How does a small helical protein hold on to a surface where greasy patches lie among charged side chains? The site here mixes exposed leucine, methionine, tyrosine and proline with lysine, arginine and acidic groups. A binder has to cover nonpolar surface while finding partners for any polar atoms it shuts away from water.

The target is a WbuC cupin domain-containing protein from Bacteroidales, possibly one domain of it: MKLDKQLFDLVAKLAAESPRLRMNYDLRDSEEEDGQRMLNVLLPGTKSAIHRHTDTSEVVVCIYGSAIERFYDDEGKETEMVVMTAGSKCPGVVVEQGRYHSLEATNETGVIFEAKAHKYHPIKTEDVLDK

The starting design is a minibinder of 94 residues: QEEEEGDFSEEEEEQIRKNMAKQLKQQMQEFLEYMKQFPEVTPETIDKVKKEFPEFLKAMKNAKTVKEAFDVIVELQRMIDEEEQKIEEAAAAQ

All the structures and binding outcomes here are computed by a prediction model, and none is measured.

The binder meets the target with its opening loop and its first and third helices. Each round mutates the parent, the best design so far, and is compared with it.

What follows from phenylalanine in place of Gln15, arginine in place of Lys22 and arginine in place of Glu33, all in the binder's first helix? The set is predicted to be neutral, so the parent stays. Phe15 adds the target's Tyr25 to an existing contact with Met1. Arg22 repeats lysine's salt bridge to the target's Asp26 and hydrogen bond to the Arg28 backbone, while Arg33 lies against Pro122 as glutamate does. The new side chains mostly do the old jobs.

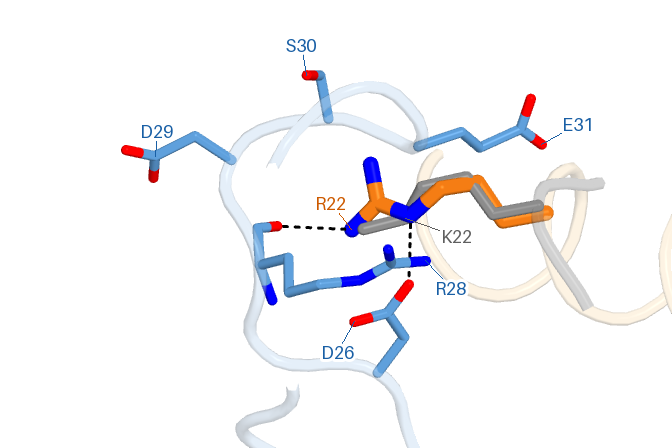
Arginine in place of Lys22 near the target's Asp26, Arg28 and Glu31, with the old side chain gray, the new one orange and target residues blue. Throughout, dashed lines are the polar contacts of just the one model drawn; some don't hold up in repeat predictions, and the text doesn't count them.

How does the binder take proline in place of Glu30, leucine in place of Phe70 and serine in place of Asp71? It comes out behind in the prediction and is set aside. In the parent, Glu30 rests on the target's Tyr120 and Pro122, Phe70 covers Leu14, and Asp71 sits near the like-charged Glu17. The model cannot place the mutant reliably. A proline inside a helix and a smaller group over Leu14 could each outweigh any relief of repulsion.

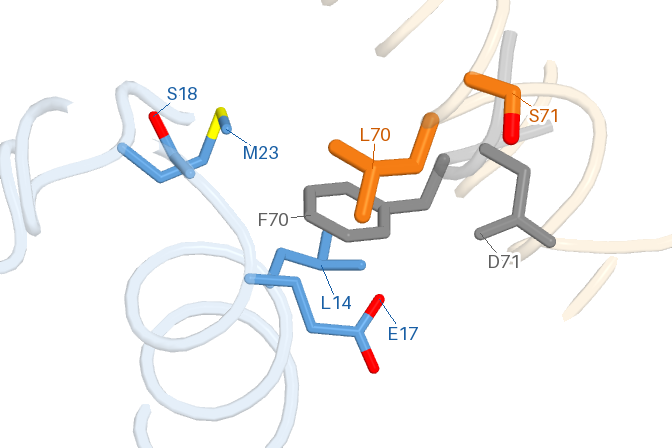
Leucine in place of Phe70 and serine in place of Asp71, with the target's Leu14, Glu17, Ser18 and Met23.

What about alanine in place of Lys25 with valine in place of Glu30, both in the first helix? Computed binding goes down, and the parent stands. Again no trustworthy pose emerges. Alanine gives up a positive charge that just reaches the target's Glu31, and valine, branched close to the backbone, may suit the helix beside Tyr120 and Pro122 poorly.

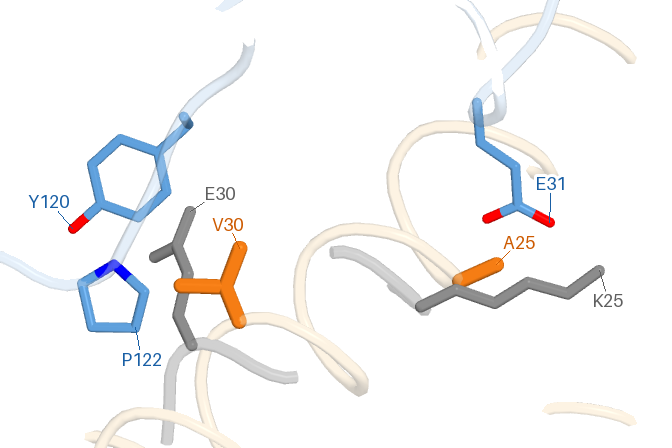
Valine in place of Glu30 and alanine in place of Lys25, with the target's Glu31, Tyr120 and Pro122.

Suppose we put tyrosine in place of Glu4, in the opening loop, and arginine in place of Lys25? The pair is predicted to be beneficial and gives us a new parent. Glu4 has no lasting partner, whereas the tyrosine ring lies on the target's Leu10 and Lys13, whose long carbon chain offers nonpolar surface. Arg25 turns a glancing contact with the target's Glu31 into a salt bridge. Either could supply the gain.

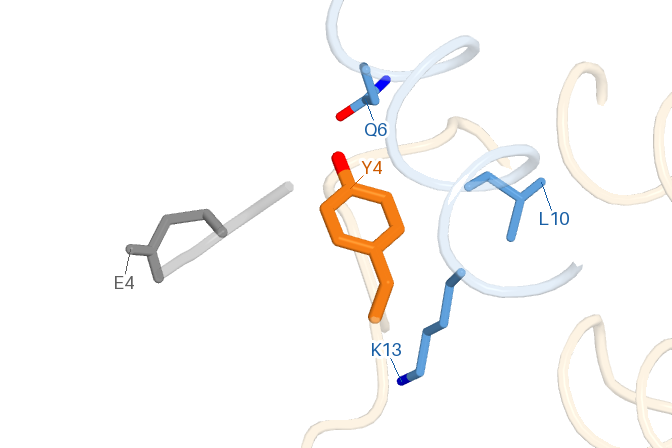
Tyrosine in place of Glu4 by the target's Gln6, Leu10 and Lys13, with the old binder laid onto the new pose.

What happens with leucine in place of Met20, asparagine in place of Glu30 and tyrosine in place of Phe38? This design comes out ahead in the prediction, and all three mutations are carried forward. Asn30 touches the target's Pro122 as well as Tyr120, and Tyr38, in a loop, settles against Thr125. Leu20 remains on the fringe. The binder's Glu33 also gains a hydrogen bond to His121, so a closer fit along this target loop is a plausible cause.

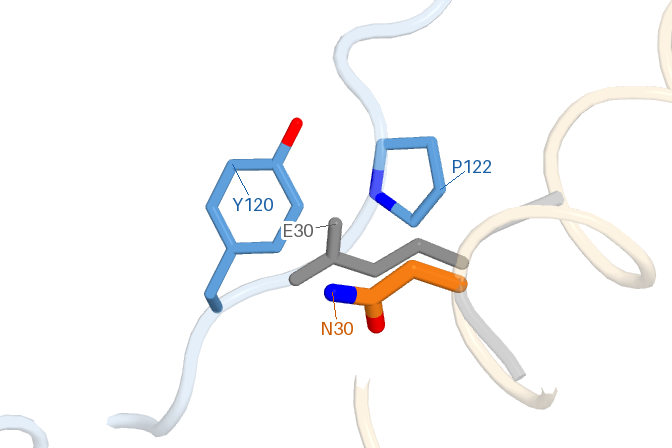
Asparagine in place of Glu30 beside the target's Tyr120 and Pro122.

In the third helix, what comes of leucine in place of Val66 and lysine in place of Glu84? By the model, the binder is about as likely to bind as before, and neither is kept. The pose, however, is different. Position 66 leaves the target's Leu10 and only brushes Glu31, while the charge reversal at 84 removes a salt bridge to Arg20. Similar outcomes can conceal different interfaces.

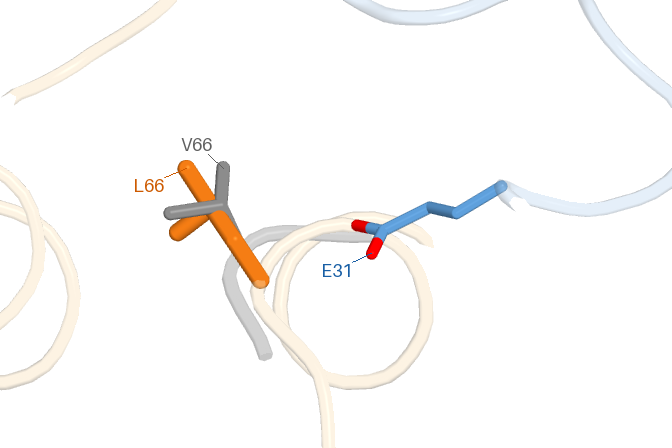
Leucine in place of Val66 with the target's Glu31, the old binder laid onto the new pose.

How do aspartate in place of Asn19 and leucine in place of Gln26 fare in the first helix? Together they are computed to be unfavorable and are dropped. Asn19 lies on the target's Tyr25 and hydrogen bonds to the Asp26 backbone; aspartate, with no amide hydrogen to donate, loses that bond. Leu26 trades a hydrogen bond to Arg28 for contact with the target's Asp26 and Ser30. The binder shifts, and its opening loop loses contacts with Gln6 and Leu7.

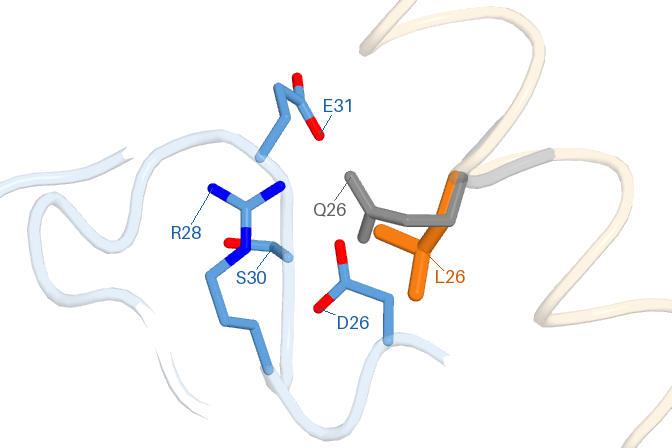
Leucine in place of Gln26 among the target's Asp26, Arg28, Ser30 and Glu31, with the old binder laid onto the new pose.

What does glutamine in place of Glu12 do, early in the first helix? Computed binding holds about level, so glutamate stays. Contact with the target's Met1 loosens, and small gains and losses appear elsewhere. The charge at this position seems to matter little.

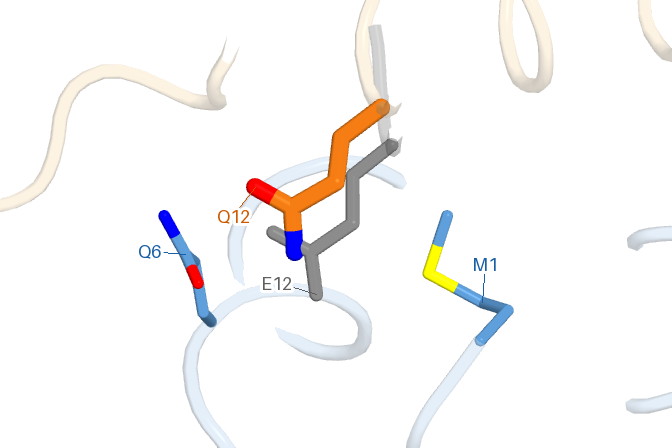
Glutamine in place of Glu12 near the target's Met1 and Gln6.

And isoleucine in place of Asn19, with phenylalanine in place of Asn30? The mutant falls far behind in the prediction and is discarded. It has no dependable pose to inspect. Isoleucine cannot make asparagine's bond to the target's Asp26 backbone, and phenylalanine may be too bulky beside Tyr120 and Pro122, but we cannot divide the blame.

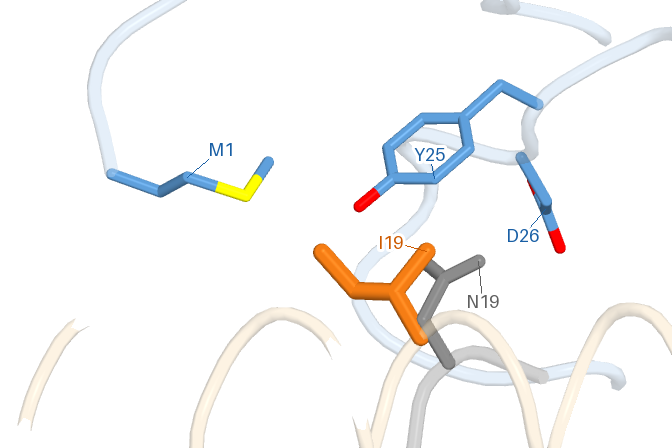
Isoleucine in place of Asn19, with the target's Met1, Tyr25 and Asp26.

What is the effect of methionine in place of Gln77, in the third helix? Computed binding goes up, and this becomes the parent. Glutamine only grazes the target's Ser18, whereas methionine lies against Glu17 and Met23. A flexible nonpolar chain probably fits that surface better than an amide. Although some contacts elsewhere fade, the mutation comes alone and earns the credit.

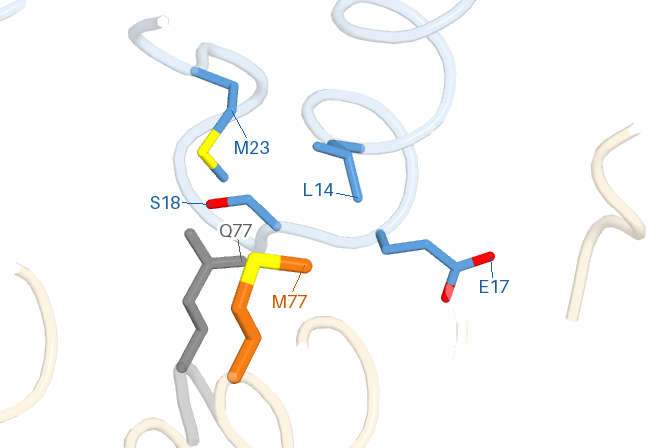
Methionine in place of Gln77 among the target's Leu14, Glu17, Ser18 and Met23.

Where do lysine in place of Asp7 and arginine in place of Asn19 take us? They are predicted to be deleterious, leaving the parent unchanged. Lys7 keeps the loop's backbone hydrogen bond to the target's Gln6. Arg19 gives up a hydrogen bond to Tyr25 but reaches Leu27 and bonds to the backbone of Asp26 and Arg28. These ample contacts do not explain the decline, though the binder's Glu2 does lose its salt bridge to Lys13.

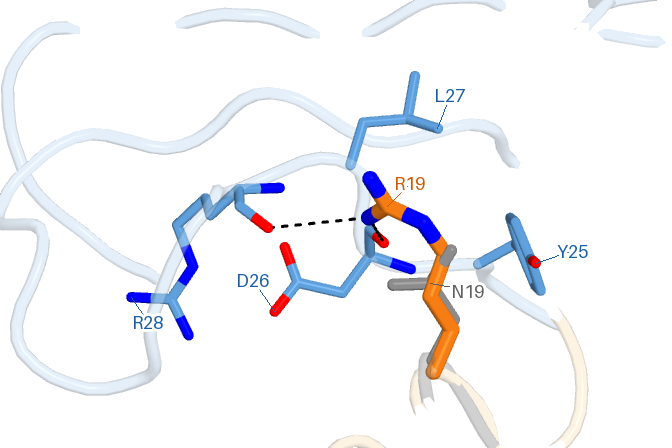
Arginine in place of Asn19 alongside the target's Tyr25, Asp26, Leu27 and Arg28.

What if we try methionine in place of Phe8 and glutamate in place of Gln37? The model finds this binder far less likely to bind, and it goes no further. Phe8 covers the target's Gln6 and Leu7, but methionine retains only Gln6. Glu37 loses glutamine's faint contact with the target loop around Pro122, and the binder's Ile16 comes off Met1. Losing the ring may loosen this nonpolar cluster, though the new charge could also contribute.

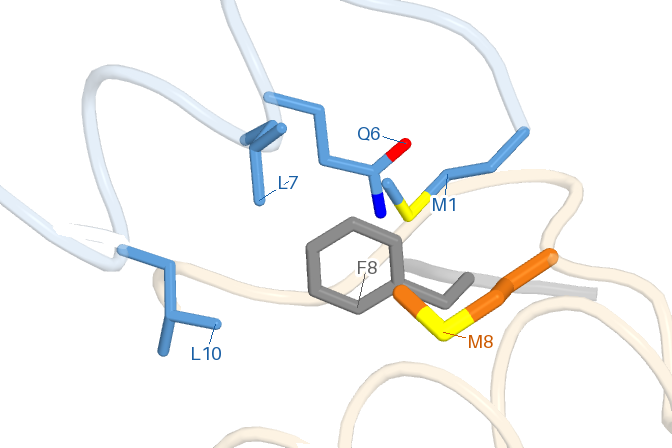
Methionine in place of Phe8 by the target's Met1, Gln6, Leu7 and Leu10.

Within the opening loop, how do lysine in place of Glu2 and tyrosine in place of Phe8 compare with the parent? They come out behind in the prediction and are not retained. Tyr8 hydrogen bonds to the backbone of the target's Gln6 and Leu7, and its packing moves from Leu7 to Leu10. Lys2 forfeits the salt bridge to Lys13. The cost could lie in that charge reversal or in taking a hydroxyl out of water.

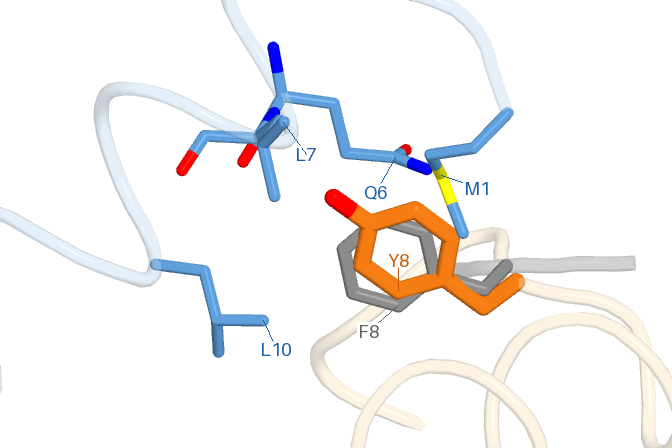
Tyrosine in place of Phe8 with the target's Met1, Gln6, Leu7 and Leu10.

What do we get from phenylalanine in place of Gly6 and leucine in place of Gln26? The combination is computed to be favorable and takes over as parent. Glycine hardly reaches the target, while the ring spreads across its Gln6, Asp9, Leu10 and Lys13. The binder's Phe8 and Ile16 also close onto Leu10. Leu26 exchanges the hydrogen bond to Arg28 for packing against the target's Asp26 and Glu31. We met this leucine in a losing pair with Asp19, so its effect cannot be read from either round alone.

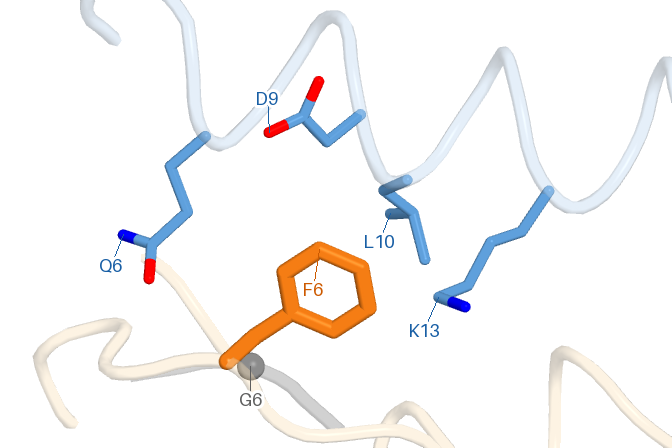
Phenylalanine in place of Gly6 against the target's Gln6, Asp9, Leu10 and Lys13.

How does valine in place of Leu20 affect things in the first helix? Computed binding goes down, so leucine remains. Leucine only skims the target's Leu14 and Tyr25, and the shorter valine reaches neither steadily. The binder's Phe70 also leaves Lys13. So light a contact hardly explains the loss; valine's poorer fit to a helix may be involved.

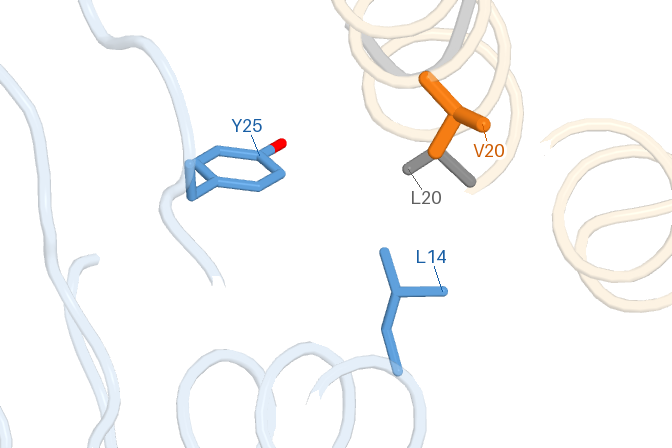
Valine in place of Leu20 near the target's Leu14 and Tyr25.

What should we expect of valine in place of Ile16 and glutamate in place of Gln23? The pair is predicted to be strongly deleterious and is rejected. The binder adopts another pose. Position 16 abandons the target's Met1 and Leu10 for Glu17, and position 23 swaps its hydrogen bond to the Asn24 backbone for a salt bridge with Lys13. That bridge apparently cannot repay the loss of the parent's arrangement.

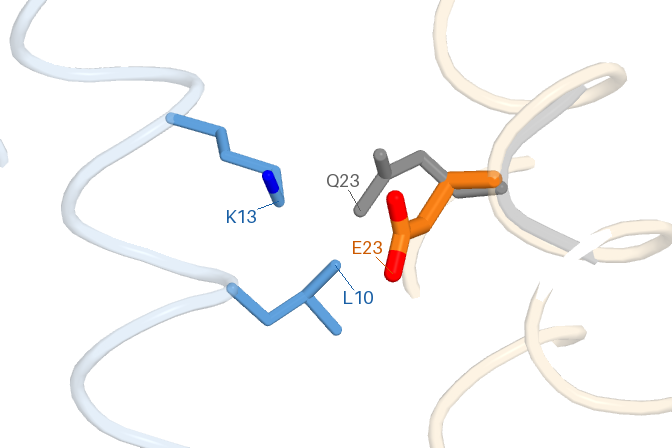
Glutamate in place of Gln23 with the target's Leu10 and Lys13, the old binder laid onto the new pose.

How about phenylalanine in place of Tyr4 and asparagine in place of Gln23? The binder is more likely to bind, by the model, and both mutations enter the parent. Phe4 lies on the target's Lys13 as well as Leu10, where tyrosine in this parent covers only Leu10. The shorter Asn23 loses the bond to the Asn24 backbone and merely brushes Met23 and Asn24. The ring's fit may explain the gain, and that hydrogen bond looks dispensable.

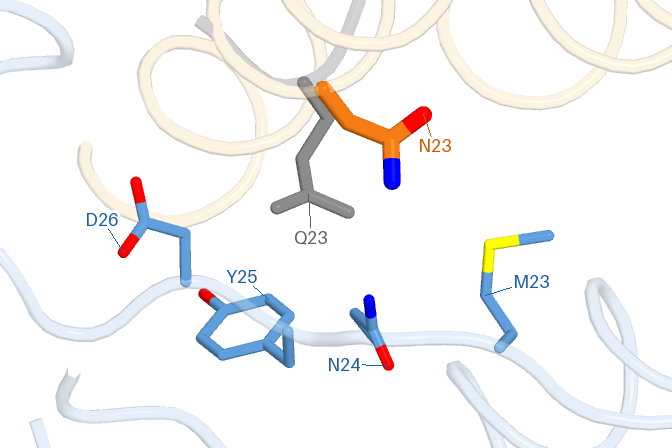
Asparagine in place of Gln23 beside the target's Met23, Asn24, Tyr25 and Asp26.

What results from arginine in place of Glu3, glutamine in place of Leu20 and proline in place of Glu33? The three are predicted to be neutral together, and the parent is retained. Arg3 loses a backbone hydrogen bond to the target's Lys13, Gln20 stays marginal, and Pro33 lets go of Pro122, while Phe8 picks up Met1. The tolerance for glutamine suggests that position 20 need not be nonpolar.

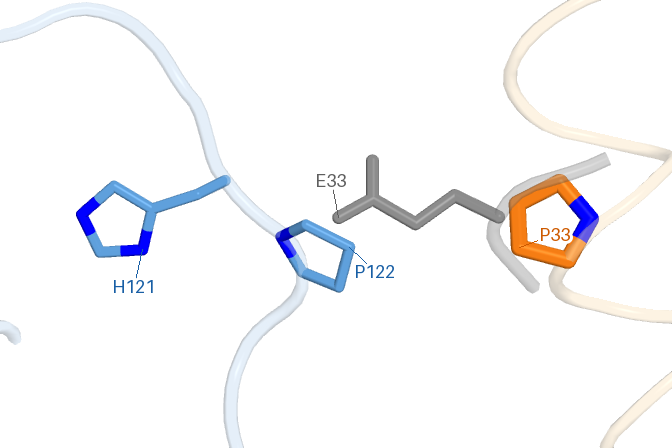
Proline in place of Glu33 near the target's His121 and Pro122.

The best design overall is therefore the one that introduces Phe4 and Asn23. It comes out far ahead of the start in the prediction, with a confidently modelled interface.

Its sequence is: QEEFEFDFSEEEEEQIRKNLAKNLRLQMQNFLEYMKQYPEVTPETIDKVKKEFPEFLKAMKNAKTVKEAFDVIVELMRMIDEEEQKIEEAAAAQ

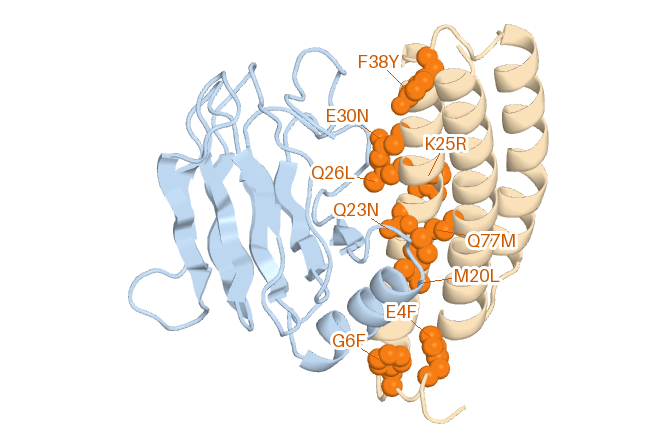
The whole final complex, with the target pale blue, the binder pale orange and side chains that differ from the start as orange spheres.

So what does this target want? The predictions favor broad nonpolar cover over its helix from Gln6 to Glu17 and the nearby Met1 and Met23. The binder supplies aromatic rings at 4, 6, 8 and 70, backed by Ile16 and Val66, and a flexible methionine at 77. Along the target's stretch from Tyr25 to Glu31, they favor an amide at binder position 19, positive side chains at 22 and 25, and room for leucine at 26. A compact asparagine at 30 suits Tyr120 and Pro122, while the binder's Arg78 and Glu84 pair with the target's Glu17 and Arg20.

The predictions weigh against valine at 20 and, less certainly because these mutations come with others, against replacing Asn19 or Phe8, shortening Ile16, placing an acid at 23, or putting proline, valine or phenylalanine at 30.